Student: The site on this DUF982 domain-containing protein, from an Alphaproteobacteria bacterium, is mostly helical and mixes leucines, an isoleucine and a phenylalanine with several lysines. How does an antibody Fv cover the greasy parts while accommodating those charges?

The target is: MAIRVLLHGDVWFAPEDIAVLTAAFELALHKLELADRQDPLVVALAKFIIELAKAGERDPDKLCEGALKILRKSQLKL

The starting design is: VH: QVQLQQSGAELMKPGASVKISCKATGYIDENSWIAWVKQRPGHGLEWIGEINIERGKINYNEKFKGKATFTADTSSNTAYMQLSSLTSEDSAVYYCARSDEGFLQLEYWGQGTTLTVSS VL: DIQMTQTTSSLSASLGDRVTISCRASQDVDDFLNWYQQKPDGTVKLLIYYAYLLKSGVPSRFSGSGSGTDYSLTISNLEQEDIATYFCQQDYSLTRTFGGGTKLEIK

Predicted complex (target, then binder):
Amino acid sequence: MAIRVLLHGDVWFAPEDIAVLTAAFELALHKLELADRQDPLVVALAKFIIELAKAGERDPDKLCEGALKILRKSQLKL
Amino acid sequence: QVQLQQSGAELMKPGASVKISCKATGYIDENSWIAWVKQRPGHGLEWIGEINIERGKINYNEKFKGKATFTADTSSNTAYMQLSSLTSEDSAVYYCARSDEGFLQLEYWGQGTTLTVSS
Amino acid sequence: DIQMTQTTSSLSASLGDRVTISCRASQDVDDFLNWYQQKPDGTVKLLIYYAYLLKSGVPSRFSGSGSGTDYSLTISNLEQEDIATYFCQQDYSLTRTFGGGTKLEIK
């Protein structure tokens, strides 16, 4: 699933920002070693990346690490 | 959009048991958590615990073990909380709230169910 | 358990004001801190999660800030519909805990 599929509704990003989000998402997927892009955790990861970017972050490494931090915390209740 | 519909108000006697329901509608995400929250005047909000409807995994607040029991019916997307051995301390408004898989925060809340325990 | 403290239990402000509601955790919660609004009719909504992320559909006049043990919710340009009680809540630990709430009234 490409992250741009989740970029709808009231949020808009410039093309260069979409490239940043895509880079962050692909890096995070690599670090999680997830093969199934339909996994609900992959959807949550993408949404966290988008929300962190809406809050102003534009560094793909910081977007990736921030989203992973939030996601890994939620996995503790699994 | 997700809506959580709780069962109606209950008037109960001490020592009885009650079962409160929380039905999710308008969404089909199967891997969600339903949390239960107690609100008494003067005591704020207390997290009772949570259940994953699909997997049946349960996390209880230790303070409520033995008082609250969670179950779920995946076919109707409904979570249940049973409160046993009711006392006046159980009189409260009880909320259910939902988190999607991967999310910690309580994104959607039910309308609340008022429980009154009186002799 | 992690104790959450909102030292201000009640707050009065005028329409158009900027108000800040504080929340302190008994230990570092690493930004795993949420804000909820409870209207007088009992309706509860999530406003802010992860200390500063705005829930979709929440007006931008709401914002969150802080880190470690000290967090704040800010409401700019106060409106009549903002009459409510505001609760912080940590989800850093498995056992979630809430602050005691801050009741906001418009004078």

Tutor: Lysine has a hydrocarbon stem and a charged tip, so a binder can pack against it, pair with it, or both. All structures and binding effects here are a model's predictions, presumably reasonable but not measured. Numbering runs sequentially along each chain. Binder residues carry VH or VL, and unlabelled ones are the target's.

Student: What does VL Y49→D + VL L53→Y do to the starting design?

Tutor: It is predicted to bind far worse, with no reliable pose. Originally, framework residue VL Y49 rests on F48, and VL L53 in CDR-L2 lies against E51 and L52. Aspartate may suit that greasy patch poorly, or tyrosine may crowd it. The start remains the running best.

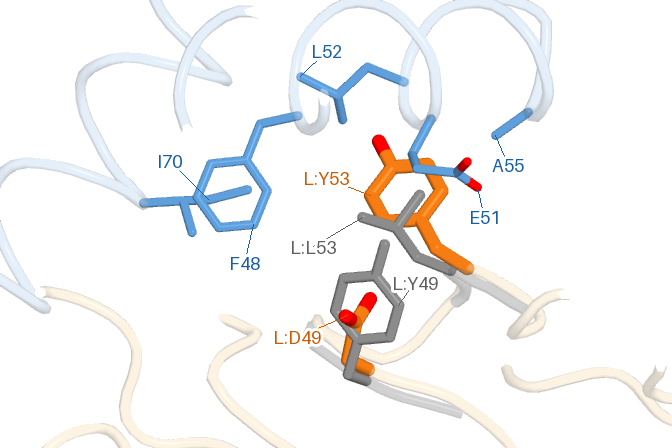
VL Y49→D + VL L53→Y, overlaid on the earlier pose near F48, E51 and L52, with old side chains gray, new ones orange and target residues blue. Here and below, any dashes link polar atoms that lie close in one sampled model; the text follows the consensus of the predictions, so the two can differ.

Student: And VH F103→P + VH L104→F, in CDR-H3?

Tutor: Predicted binding is worse. VH F103 touches A44, K47 and F48 and hydrogen-bonds through its backbone to K77, whereas proline touches only I70. VH L104 spans K73, S74 and K77, but phenylalanine keeps just K77. The loop seems to fit less closely.

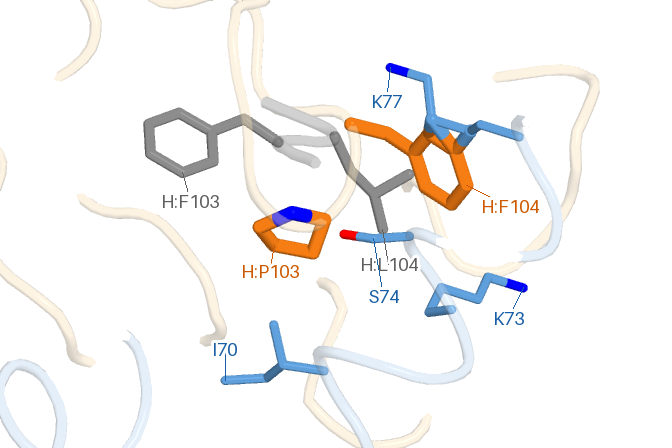
VH F103→P + VH L104→F near I70, K73, S74 and K77, with the old binder overlaid on the new pose.

Student: What about VL Y52→A + VL R96→P?

Tutor: This pair is predicted to bind worse. Alanine loses the packing of VL Y52 on L52 and A55. Proline removes a positive charge near K77, which sounds helpful, but makes no lasting contact. Lost packing or an altered CDR-L3 could outweigh any relief.

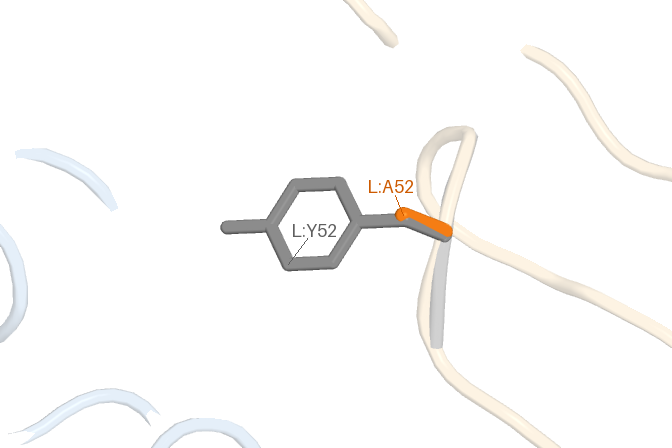
VL Y52→A, with the old binder overlaid on the new pose and no target residue near enough to draw.

Student: How does VH F103→Y + VL Y49→N fare?

Tutor: Far worse binding is expected, and the model finds no convincing pose. Both original rings lie against F48. Adding a hydroxyl to one and replacing the other with a small amide plausibly spoils that nonpolar cover.

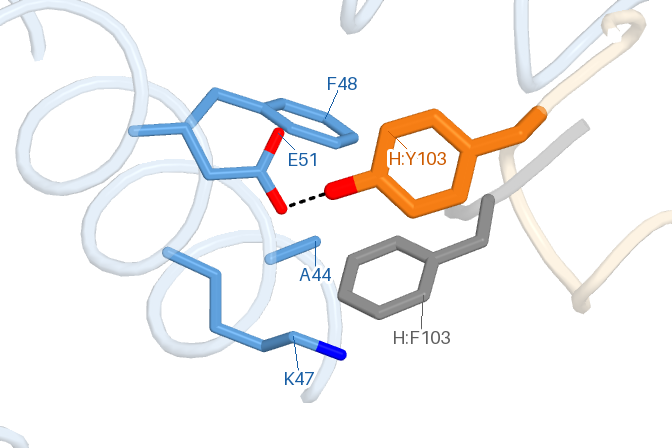
VH F103→Y beside A44, K47, F48 and E51.

Student: Suppose we take VH E50→R + VL Y50→P.

Tutor: That is predicted to bind far worse, without a dependable pose. VH E50 in CDR-H2 forms a salt bridge with K77, which arginine would probably repel. VL Y50 packs against L52, K69 and I70 and hydrogen-bonds to K69, work that proline has neither the reach nor the hydroxyl for.

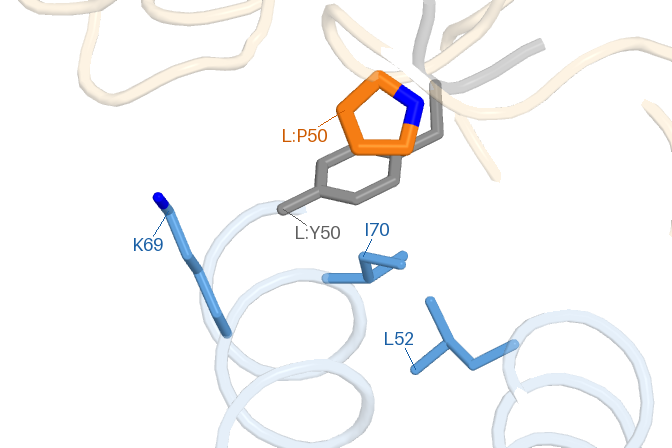
VL Y50→P beside L52, K69 and I70.

Student: What happens with VH W33→Y + VL Y92→N?

Tutor: Predicted binding is about the same. Tyrosine preserves the packing of VH W33 on K77 and adds a hydrogen bond to its backbone. Asparagine keeps the backbone bond from VL Y92 to K73 and trades packing for another hydrogen bond. VH S99 also bonds to K77. The extra polar contacts bring no clear gain, so we keep the start.

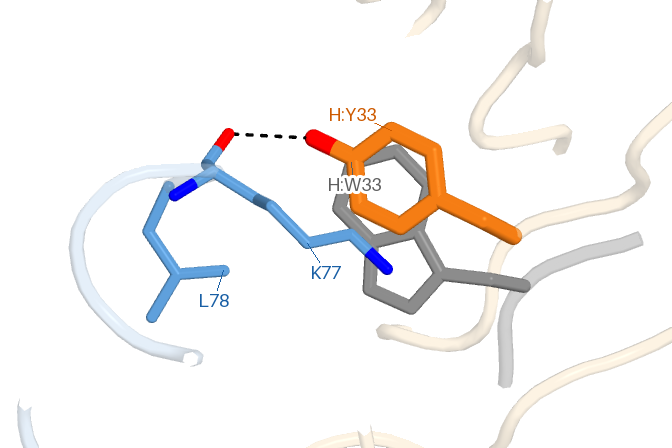
VH W33→Y beside K77 and L78.

Student: And VH D29→S + VH E101→P?

Tutor: This design is predicted to bind better and becomes the running best. VH position 29 in CDR-H1 has no steady contact either way, and proline sits on P40 just as glutamate does, so the contacts don't explain the gain. Proline might stiffen CDR-H3, or shedding negative charge might help near D39.

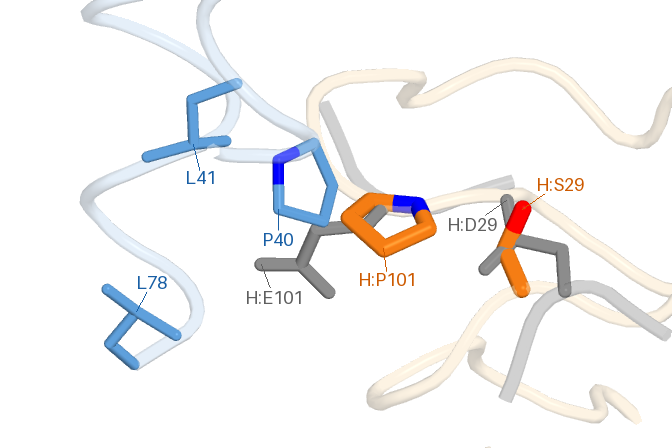
VH D29→S + VH E101→P, shown with P40, L41 and L78.

Student: On that background, what does VH F103→N + VL Y52→S do?

Tutor: The prediction is worse binding. Asparagine retains F48 but loses the phenylalanine's contacts with A44 and K47, while serine lets go of L52 and A55. These small polar side chains probably cover too little of the helix.

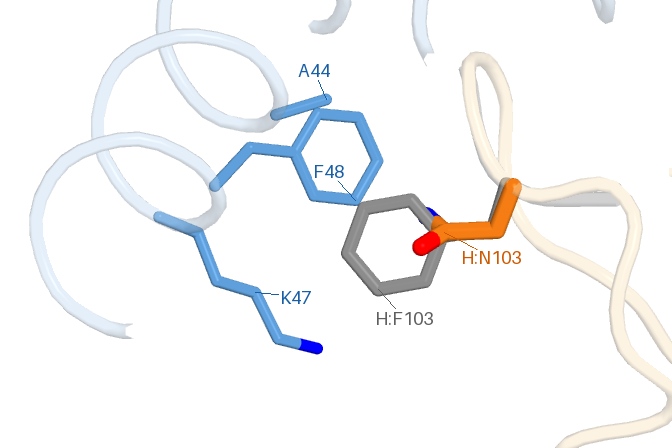
VH F103→N beside A44, K47 and F48.

Student: How about VH N31→R + VH F103→H?

Tutor: It is predicted to bind better, and both changes join the running best. VH N31 in CDR-H1 has no steady contact, but arginine reaches D39 for a salt bridge and lies along P40 and L41. Histidine gives up K47 yet keeps a flat ring on A44 and F48. The salt bridge is an appealing explanation, though neither change appears alone.

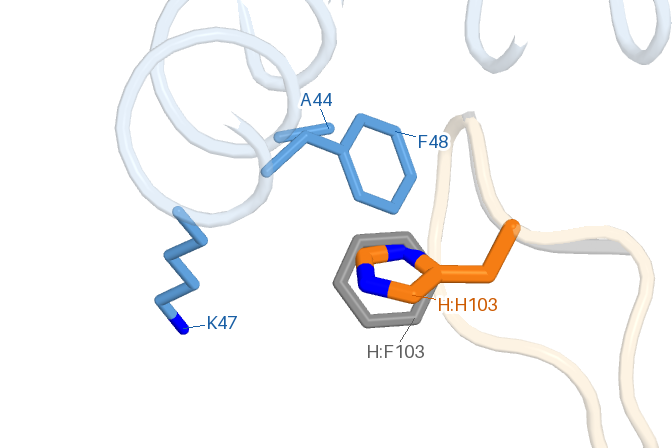
VH F103→H beside A44, K47 and F48.

Student: What comes of VH L104→F + VL S93→P?

Tutor: Modelled binding is far worse, with no trustworthy pose. Leucine at VH 104 nestles against K73, S74 and K77, where a rigid ring may fit badly. VL S93 has no steady contact here, but proline could distort CDR-L3.

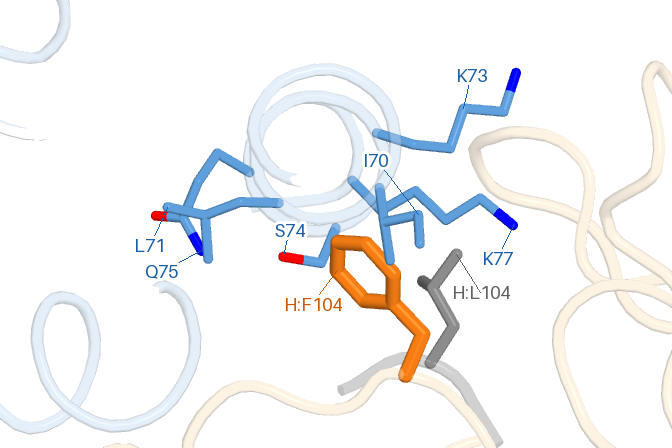
VH L104→F, overlaid on the earlier pose near K73, S74 and K77.

Student: And VH G102→Q + VL L94→W?

Tutor: The pair is predicted to bind far worse, and the pose becomes uncertain. VH G102 hydrogen-bonds through its backbone to S74, a close approach that may leave no room for a side chain. VL L94 only grazes K77, and tryptophan could add crowding there.

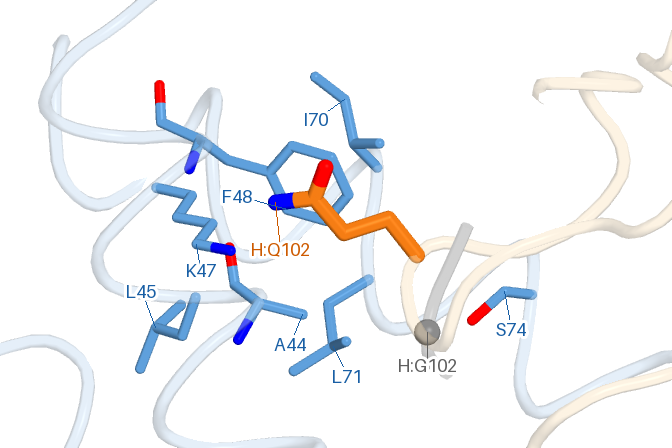
VH G102→Q, overlaid on the earlier pose near A44, F48, I70 and S74.

Student: What does VH E54→G + VH S99→I give?

Tutor: Better binding is predicted, making this the running best. VH position 54 in CDR-H2 has no steady contact before or after, and isoleucine in CDR-H3 merely brushes L78, where serine makes no lasting contact. Elsewhere, VH E50 gains packing on L78 and VH H103 a backbone hydrogen bond to S74, while VH R31 leaves L41 and VL Y92 stops packing on K73. The benefit may be indirect.

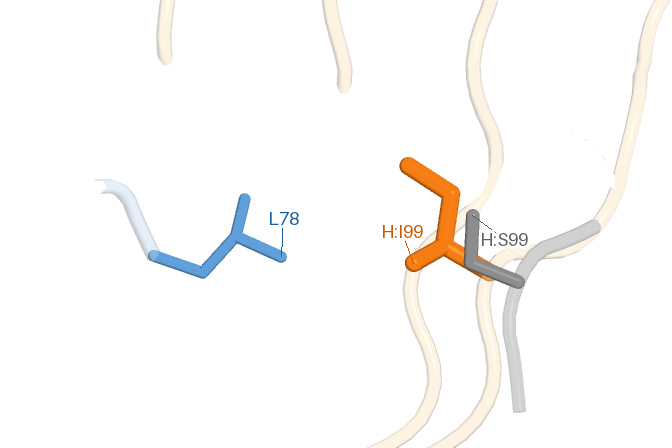
VH S99→I beside L78.

Student: What about VL D91→W + VL L94→E, in CDR-L3?

Tutor: That is predicted to bind far worse. Tryptophan packs on K73 but loses the backbone hydrogen bond from VL D91 to K77. Glutamate, like leucine, hardly reaches K77. VH E50 regains its salt bridge with K77 and VL D30 packs on K69, but VH R31 loses D39, and VH W33 and VH E50 come off L78. The bulky ring may unsettle the wider fit.

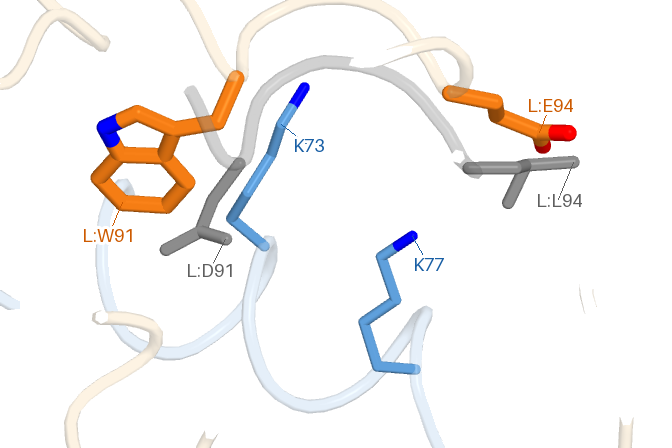
VL D91→W + VL L94→E beside K73 and K77.

Student: How does VH R31→N + VL F32→L turn out?

Tutor: Expected binding is far worse, and no pose is convincing. Going back to asparagine removes the charge that pairs with D39. In CDR-L1, leucine replaces a ring spread across K69, I70 and K73. Earlier designs hold a pose with VH N31, so the ring may matter too.

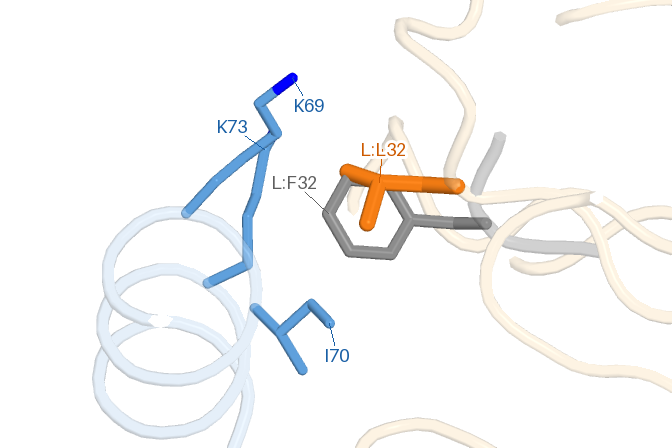
VL F32→L beside K69, I70 and K73.

Student: And VH L104→W + VL S93→Q?

Tutor: This design is predicted to bind far worse. Tryptophan keeps K73 and K77 but loses leucine's contact with S74. VL S93 by now makes a backbone hydrogen bond to K77, which glutamine loses. VL D91 gains a backbone bond to K73, but VH W33 and VH E50 leave L78, and VH N59 releases the backbone of K77. Extra bulk plausibly pushes this end of the target away.

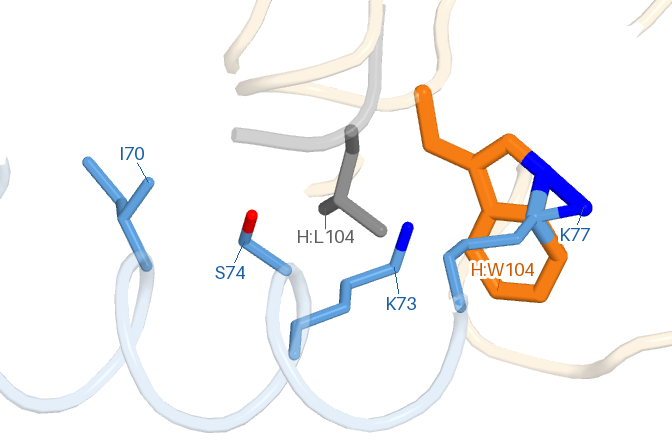
VH L104→W beside I70, K73, S74 and K77.

Student: What happens with VH E50→H + VL F32→W?

Tutor: Predicted binding is far worse, and the pose shifts. Histidine only skims K77 and L78, whereas glutamate packs on L78. Tryptophan keeps I70 but swaps K69 and K73 for S74 and K77. New contacts form with L41 and L78, while hydrogen bonds from VH K57 to L78, VH N59 to K77 and VH H103 to S74 disappear. The larger ring may be forcing a different seating.

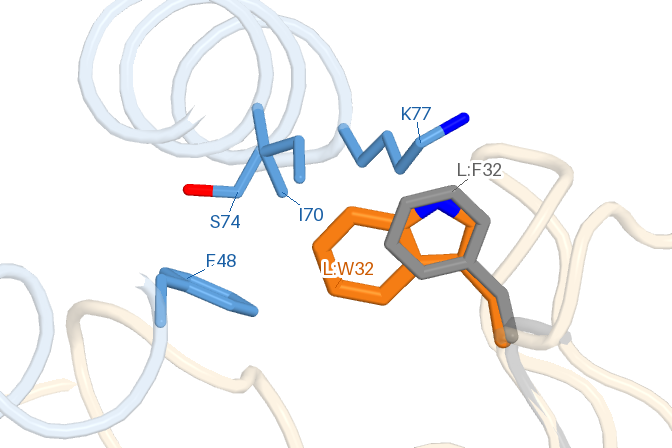
VL F32→W near I70, S74 and K77, with the old binder overlaid on the new pose.

Student: Which design is best overall?

Tutor: The one carrying VH D29→S + VH N31→R + VH E54→G + VH S99→I + VH E101→P + VH F103→H, with VL unchanged. It is predicted to bind far better than the start, with a confidently modelled interface.

Its sequence is: VH: QVQLQQSGAELMKPGASVKISCKATGYISERSWIAWVKQRPGHGLEWIGEINIGRGKINYNEKFKGKATFTADTSSNTAYMQLSSLTSEDSAVYYCARIDPGHLQLEYWGQGTTLTVSS VL: DIQMTQTTSSLSASLGDRVTISCRASQDVDDFLNWYQQKPDGTVKLLIYYAYLLKSGVPSRFSGSGSGTDYSLTISNLEQEDIATYFCQQDYSLTRTFGGGTKLEIK

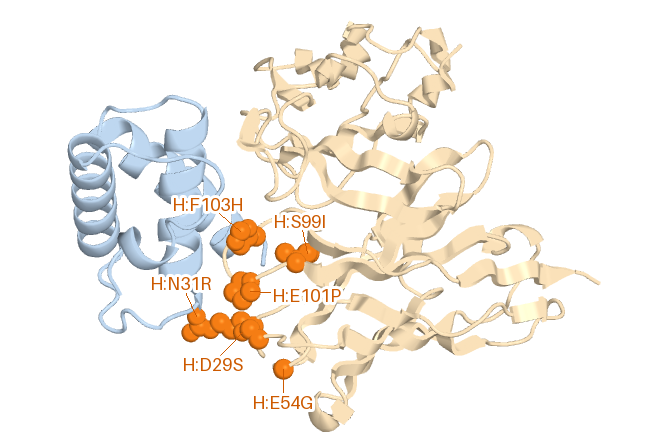
The final complex, with the target pale blue, the binder pale orange and side chains that differ from the start as orange spheres.

Student: So what does this target want from a binder?

Tutor: Since the changes come in pairs, the lessons for single positions are inferences. The predictions favor rings over the hydrophobic patch and lysine stems: VL Y49 and VH H103 on F48, VL Y50 and VL Y52 on L52, and VL F32 across K69, I70 and K73, with VL L53 alongside.

They favor complementary charges at the edges, VH R31 for D39 and VL D30 for K69, and proline at VH 101 against P40. Near S74 they favor compact residues, glycine at VH 102 and leucine at VH 104. The stretch from K73 to L78 is held by backbone hydrogen bonds involving VL 91 to 93, VH K57 and VH N59, with VH W33 and VH E50 packing on L78.

They disfavor replacing the contacting rings with small side chains, putting proline at VL 50 or VH 103, adding positive charge at VH 50, and forcing larger residues into VH 102, VH 104, VL 32 or VL 91.